The target was a phosphate ABC transporter substrate-binding protein from Burkholderiales.

Target sequence: MIALSALAGGMLAGAPALAADVYVIANSGLELSADDIRDVFIGEKQVAGSAKIVPLDNAGLQKAFLEKAIKLDATKYGAIWTKKGFRDGLNPPPVKSGDAEVIAAVKSTPGAVGYVSSAPAGVKVVQKY

Starting nanobody, numbered sequentially along its chain: QVQLQESGGGLVQAGGSLRLSCTTSGFTFSNFILSWFRQAPGEEREFVGAILTRYDATDYADSVKGRFTISRDNAKNTFYLQMNSLKTEDTAVYYCAKRDVGPDPSPEPDYDYWGQGTQVTVSS

Predicted starting complex, target first:
Amino acid sequence: MIALSALAGGMLAGAPALAADVYVIANSGLELSADDIRDVFIGEKQVAGSAKIVPLDNAGLQKAFLEKAIKLDATKYGAIWTKKGFRDGLNPPPVKSGDAEVIAAVKSTPGAVGYVSSAPAGVKVVQKY
Amino acid sequence: QVQLQESGGGLVQAGGSLRLSCTTSGFTFSNFILSWFRQAPGEEREFVGAILTRYDATDYADSVKGRFTISRDNAKNTFYLQMNSLKTEDTAVYYCAKRDVGPDPSPEPDYDYWGQGTQVTVSS
Repeated sequence: MIALSALAGGMLAGAPALAADVYVIANSGLELSADDIRDVFIGEKQVAGSAKIVPLDNAGLQKAFLEKAIKLDATKYGAIWTKKGFRDGLNPPPVKSGDAEVIAAVKSTPGAVGYVSSAPAGVKVVQKY
Repeated sequence: QVQLQESGGGLVQAGGSLRLSCTTSGFTFSNFILSWFRQAPGEEREFVGAILTRYDATDYADSVKGRFTISRDNAKNTFYLQMNSLKTEDTAVYYCAKRDVGPDPSPEPDYDYWGQGTQVTVSS
């Protein structure tokens, strides 16, 4: 016999804690600290030293990433990038279809940083969330 | 090939409203920036507003914020610019423009496709 408790009011009463791990991964040539991840993905940090940072979004994992690492919902994230596009001429991060495409891009693109659901072999992991 | 067609321009009295349409056709990515620009005679082209389609997120130039609204109808492949509380300084040719946000990174701020424009004239 299992008793369900509604600890969180409203719309998250049963299943808010996504168990999905989020691993931020980076091209081997990119020197990026975990403390910089948020600024990179909201467009406040475009370079690390002399290297251009290329942030990549992952369609299947984006919600978890925004919640855990960025502390924004998709609406606020989109509003930031719409403004950055107009005011700063910055394109939003390209959206890859899933983990495999992010891993391929991170390996092949200098300055790339993305996120995936499991730690890939042979790729630098910057932070787990 | 991608094509953009504006429509809905015309003559309107100050304080009035007008809705412009931008119909898109041809191949496109599901994520793109659709923007409205305007140009008065002898002036540089001026940004009006934009939508980033993945998030339905909008931004507007300060001169039109609160008066103009971008929306879309996916079934018709059409974007709208609802212009309320029009002023004589809103008189211009209005253009829609599109930039695809593709799977590869791009530092280019330029728009890839432009419509031919539709005239809006606001009389006092």

All structures and effects on binding were computed, not measured, with each outcome reflecting how a prediction model rated the interface.

## Variant 1: A57L

A57L, in CDR2, was far inferior by the score to the starting design, which remained the template. The alanine had sat against target G78, its backbone hydrogen-bonded to target T82. With leucine there was no reliable pose, perhaps because the target helix left little room.

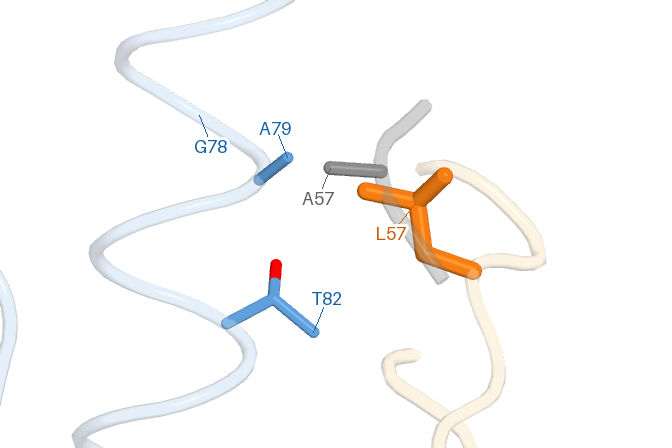
A57L near target G78, A79 and T82, with the old side chain gray, the new one orange and target residues blue. Only one of the repeated predictions is pictured each time, with dashes for its possible hydrogen bonds; a bond that most other predictions lack is treated as absent in the text.

## Variant 2: Y55L

The CDR2 edit Y55L was expected to give a much weaker binder. Tyrosine had hydrogen-bonded to target Q62 and covered target A74, Y77 and G78. The variant could not be placed confidently, suggesting that leucine was a poor substitute for the flat ring.

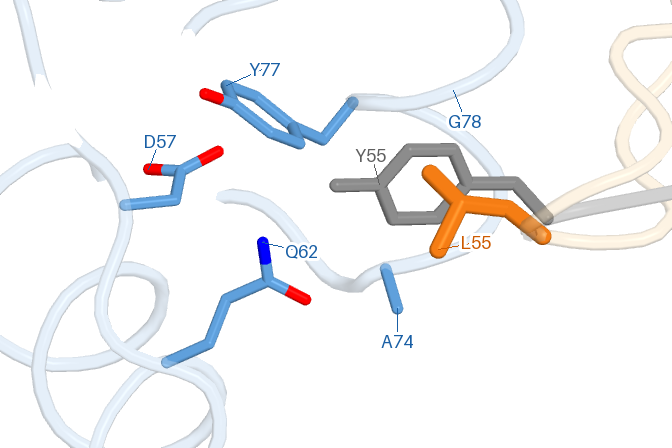
Y55L beside target Q62, A74, Y77 and G78.

## Variant 3: A50S and L52T

Together, A50S and L52T in CDR2 were far inferior by the score. Binder L52 had rested on target W81 and P92, while binder A50 only grazed target T82. No dependable complex emerged. Lost hydrophobic contact was a plausible cause, though neither edit was tested alone.

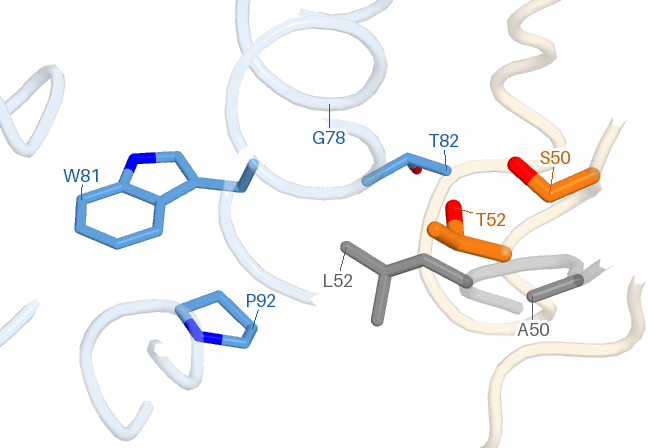
A50S and L52T near target W81, T82 and P92.

## Variant 4: Y55R

With Y55R, the nanobody was expected to be a far weaker binder, and its placement was uncertain. Arginine can donate hydrogen bonds, but probably could not reproduce the ring's fit against target Y77 and G78.

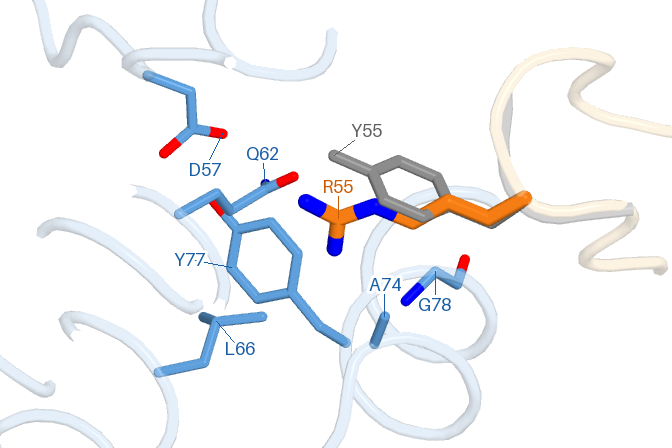
Y55R, laid onto the template's pose, near target Q62, Y77 and G78.

## Variant 5: L52N and R54F

Pairing L52N with R54F in CDR2 proved far inferior by the score. The edits replaced both the leucine against target W81 and P92 and an arginine that hydrogen-bonded to target Q62 and touched target V95. Either loss could have mattered, and no trustworthy pose remained.

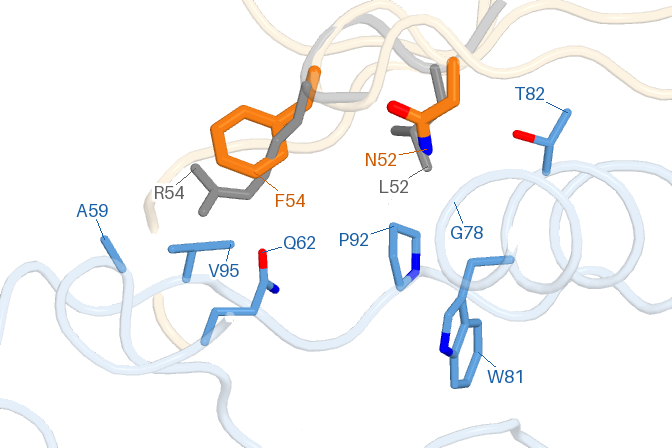
L52N and R54F among target Q62, W81, P92 and V95.

## Variant 6: I33L and P105Y

I33L in CDR1 with P105Y in CDR3 was superior by the score, and this variant became the template. Binder residue 33 went from grazing target P92 to resting against target G85. Binder residue 105 left target V54 and P94 and only brushed target N91, while binder D59 lost its contact with target K83 and salt bridge to target R87. Leucine's fit may have helped, but the contacts did not clearly explain the gain.

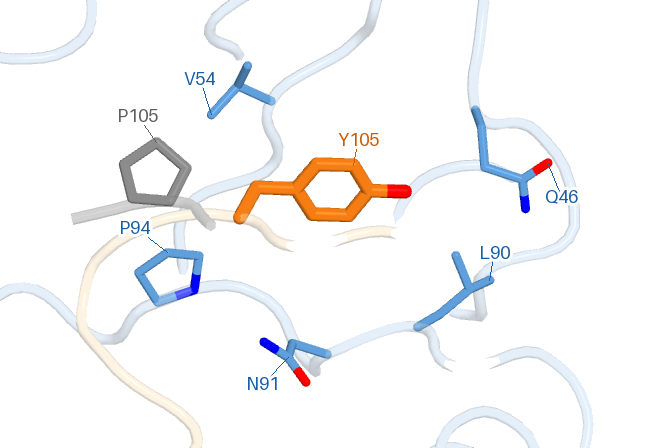
P105Y near target V54, N91 and P94.

## Variant 7: F32Y and G102P

A stronger binder was expected from F32Y in CDR1 plus G102P in CDR3, and both were carried forward. Binder residue 32 made no stable contact either way, and the new proline only skimmed target P94. Binder D59 regained its salt bridge to target R87, while binder R99 lost a hydrogen bond to target N91. Proline may have stiffened the loop, though its effect was not isolated.

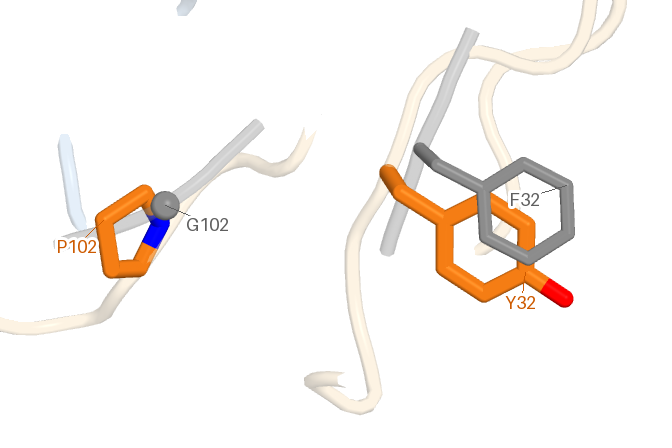
F32Y and G102P, with no target residue close enough to draw.

## Variant 8: E108D

E108D in CDR3 left the score essentially unchanged and was not kept. Neither side chain engaged the target consistently, so shortening it while preserving the charge probably mattered little.

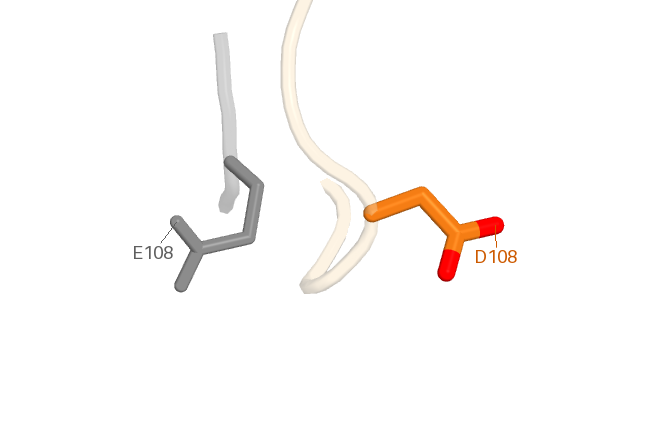
E108D, with the old binder laid onto the new pose and no target residue within drawing range.

## Variant 9: Y55F

Y55F was level with the template by the score and was not adopted. Phenylalanine lost the hydrogen bond to target Q62 but stayed against target Y77 and G78 and reached target P92. Elsewhere, binder R54 gained a salt bridge to target D57, while binder D59 and P103 lost their bonds to target R87 and K96, respectively. Set beside the leucine and arginine results, this suggested that the ring mattered more than its hydroxyl.

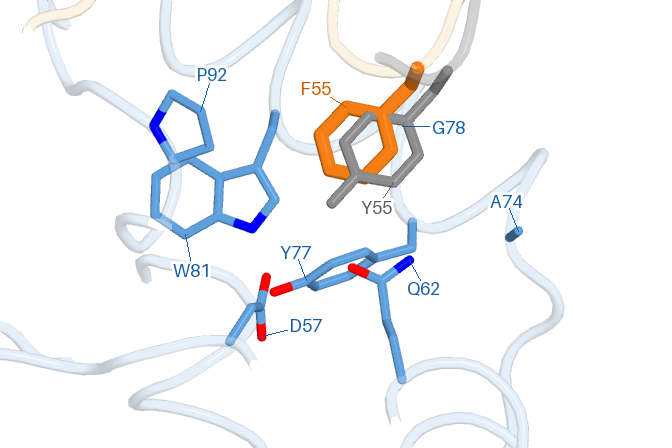
Y55F beside target Q62, Y77, G78 and P92.

## Variant 10: A57L and P102L

Combining A57L with P102L was far inferior by the score. The alanine had fitted against target G78, whereas the proline had hardly touched target P94. No credible pose resulted, as with A57L alone, so that edit may have been enough.

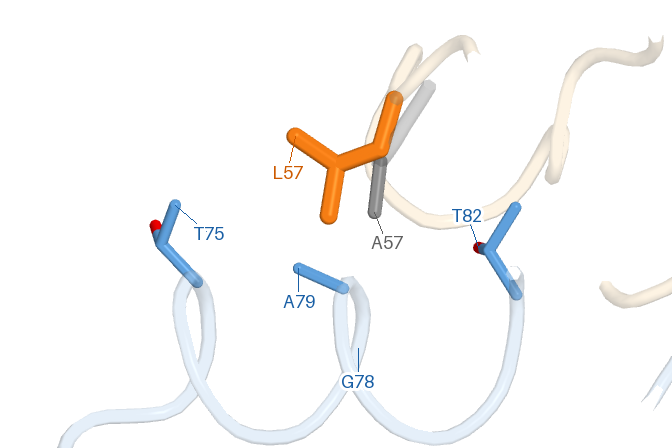
A57L near target T75, G78, A79 and T82.

## Variant 11: L33P and Y105P

The variant carrying L33P and Y105P was expected to be a much weaker binder. In the template, binder L33 lay against target T82, G85 and F86, and binder Y105 against target V54 and T109. The prolines instead met target P92 and, faintly, Q46, respectively. The pose shifted and bonds to target Q62 and K96 disappeared, possibly because the leucine had helped seat the nanobody.

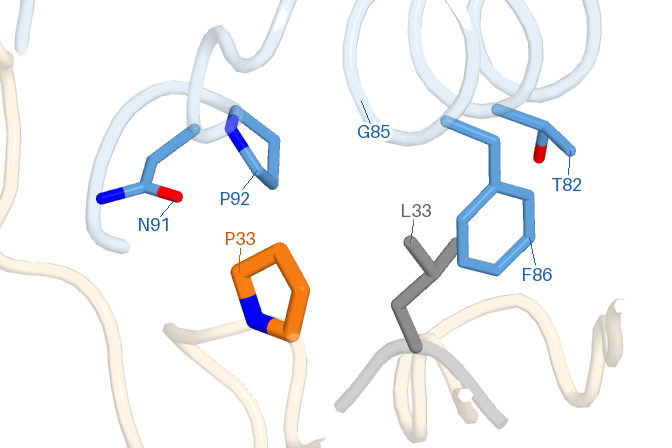
L33P near target T82, G85, F86 and P92.

## Variant 12: L33D and Y105P

L33D with Y105P was also far inferior by the score, and yielded no convincing complex. Burying a carboxylate beside target F86 would probably be costly, although losing the tyrosine against target V54 and T109 could have contributed.

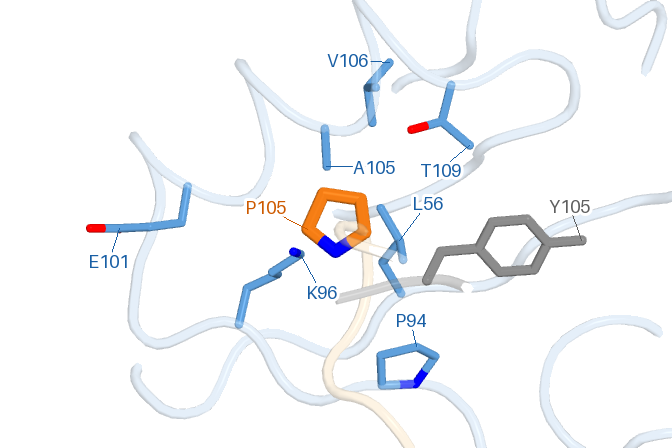
Y105P, laid onto the template's pose, near target P94, K96 and T109.

## Variant 13: L52D and R54Y

A far weaker binder was expected from L52D and R54Y. Aspartate gave up leucine's contacts with target W81 and P92, merely brushing target G78 and T82. Tyrosine kept arginine's contact with target V95 but not its hydrogen bond to target Q62. New contacts elsewhere apparently could not compensate.

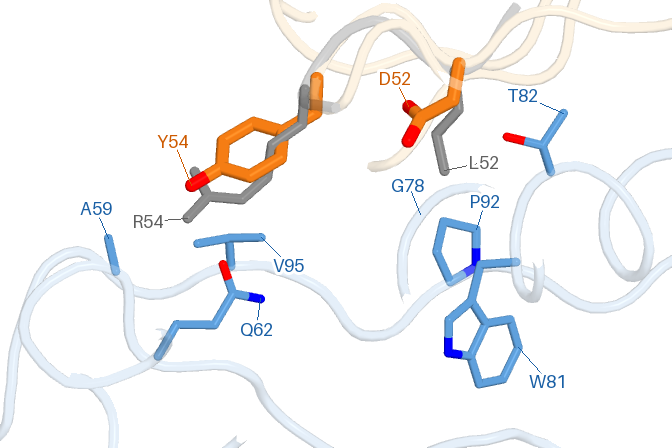
L52D and R54Y among target Q62, W81, P92 and V95.

## Variant 14: Y55F and D59K

By the score, the CDR2 pair Y55F and D59K was far inferior. The nanobody took a different pose, with lysine against target F86 and phenylalanine against target G78, W81 and P92. Since Y55F alone was neutral, D59K was the likely cause: it put a positive charge where aspartate had met target K83 and R87.

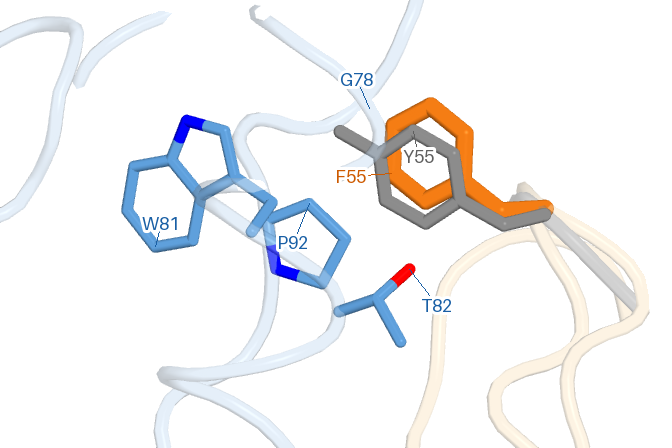
Y55F near target G78, W81 and P92, with the old binder laid onto the new pose.

## Variant 15: A57E and P102E

A57E and P102E were expected to make a much weaker binder. Yet binder E57 kept alanine's contacts and added target T75 and A79, and binder E102 grazed target P94 as proline had. The contacts did not explain the drop, though partly burying a charge may have been costly.

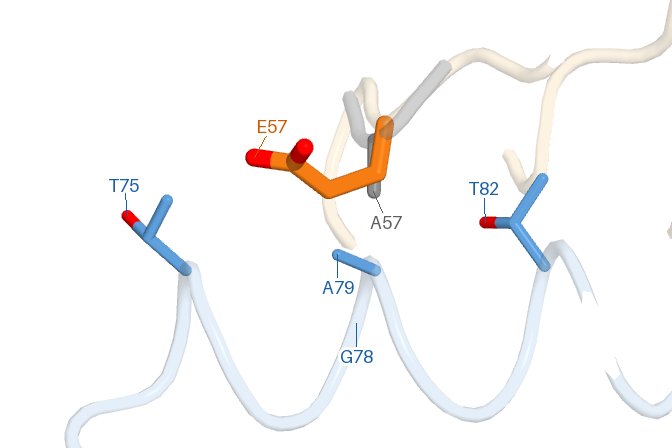
A57E beside target T75, G78, A79 and T82.

## Variant 16: L52S and V101W

L52S with the CDR3 edit V101W came out far inferior by the score. Both original side chains had touched target P92, and the variant had no reliable placement. Serine may have left a gap, or tryptophan may have crowded the patch.

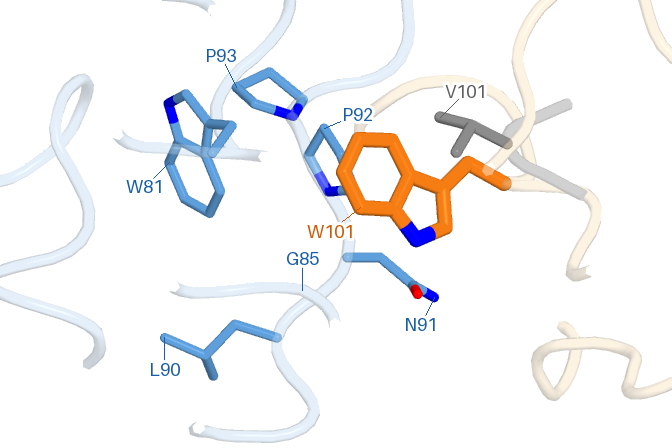
V101W, laid onto the template's pose, near target W81, N91 and P92.

## Variant 17: L34M

L34M in CDR1 was expected to give a much stronger binder and entered the template. Neither side chain contacted the target steadily. However, binder L33 now reached target P92, binder Y55 settled against target Q62, and binder R99 recovered its hydrogen bond to target N91. Methionine may have acted indirectly, adjusting the packing beneath the loops.

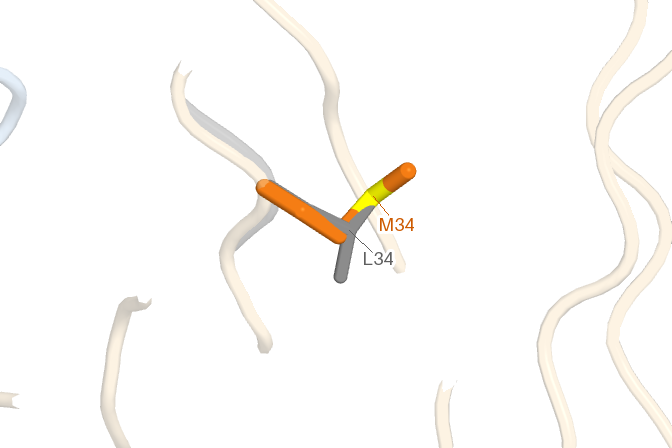
L34M, with no target residue near enough to show.

## Variant 18: S35M

S35M, also in CDR1, was inferior by the score and was dropped. Serine had touched target F86, whereas methionine found no stable partner. Binder L33 lost target P92, and framework residues F47 and Y60 lost contacts with target R87, suggesting that the longer side chain disturbed a close fit.

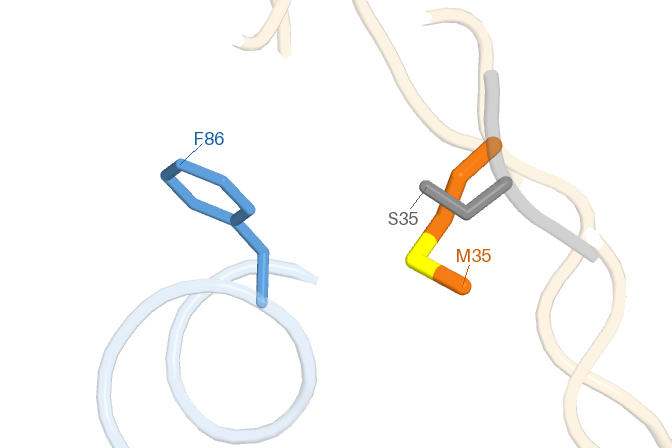
S35M beside target F86.

## The final design

Variant 17 was the best overall, far superior to the start by the score. It carried F32Y, I33L, L34M, G102P and P105Y.

Final sequence: QVQLQESGGGLVQAGGSLRLSCTTSGFTFSNYLMSWFRQAPGEEREFVGAILTRYDATDYADSVKGRFTISRDNAKNTFYLQMNSLKTEDTAVYYCAKRDVPPDYSPEPDYDYWGQGTQVTVSS

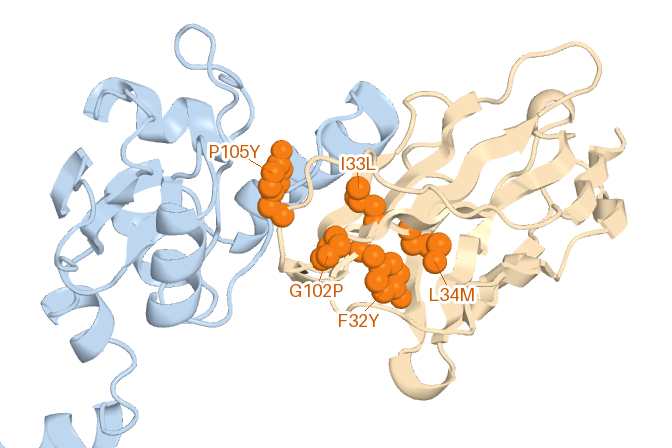
The final complex, with the target pale blue, the binder pale orange and side chains that differ from the start as orange spheres.

The predictions favored a close hydrophobic fit around target W81, F86 and P92, supplied by binder L33, L52 and V101, with a small side chain at binder position 35. In CDR2, they favored an aromatic ring at 55 and alanine at 57 against the helix around target G78, arginine at 54 toward target Q62, and aspartate at 59 near target K83 and R87. In CDR3, binder R99 bonded to target G85 and N91, and binder D104 paired with target K96, though neither was varied. Behind the interface, methionine was preferred to leucine at binder position 34.

On the binder, the predictions disfavored leucine or arginine at 55, added bulk at 35 or 57, and positive charge at 59. Polar residues at 52 and proline or aspartate at 33 also fared poorly, although each was tested only alongside another edit.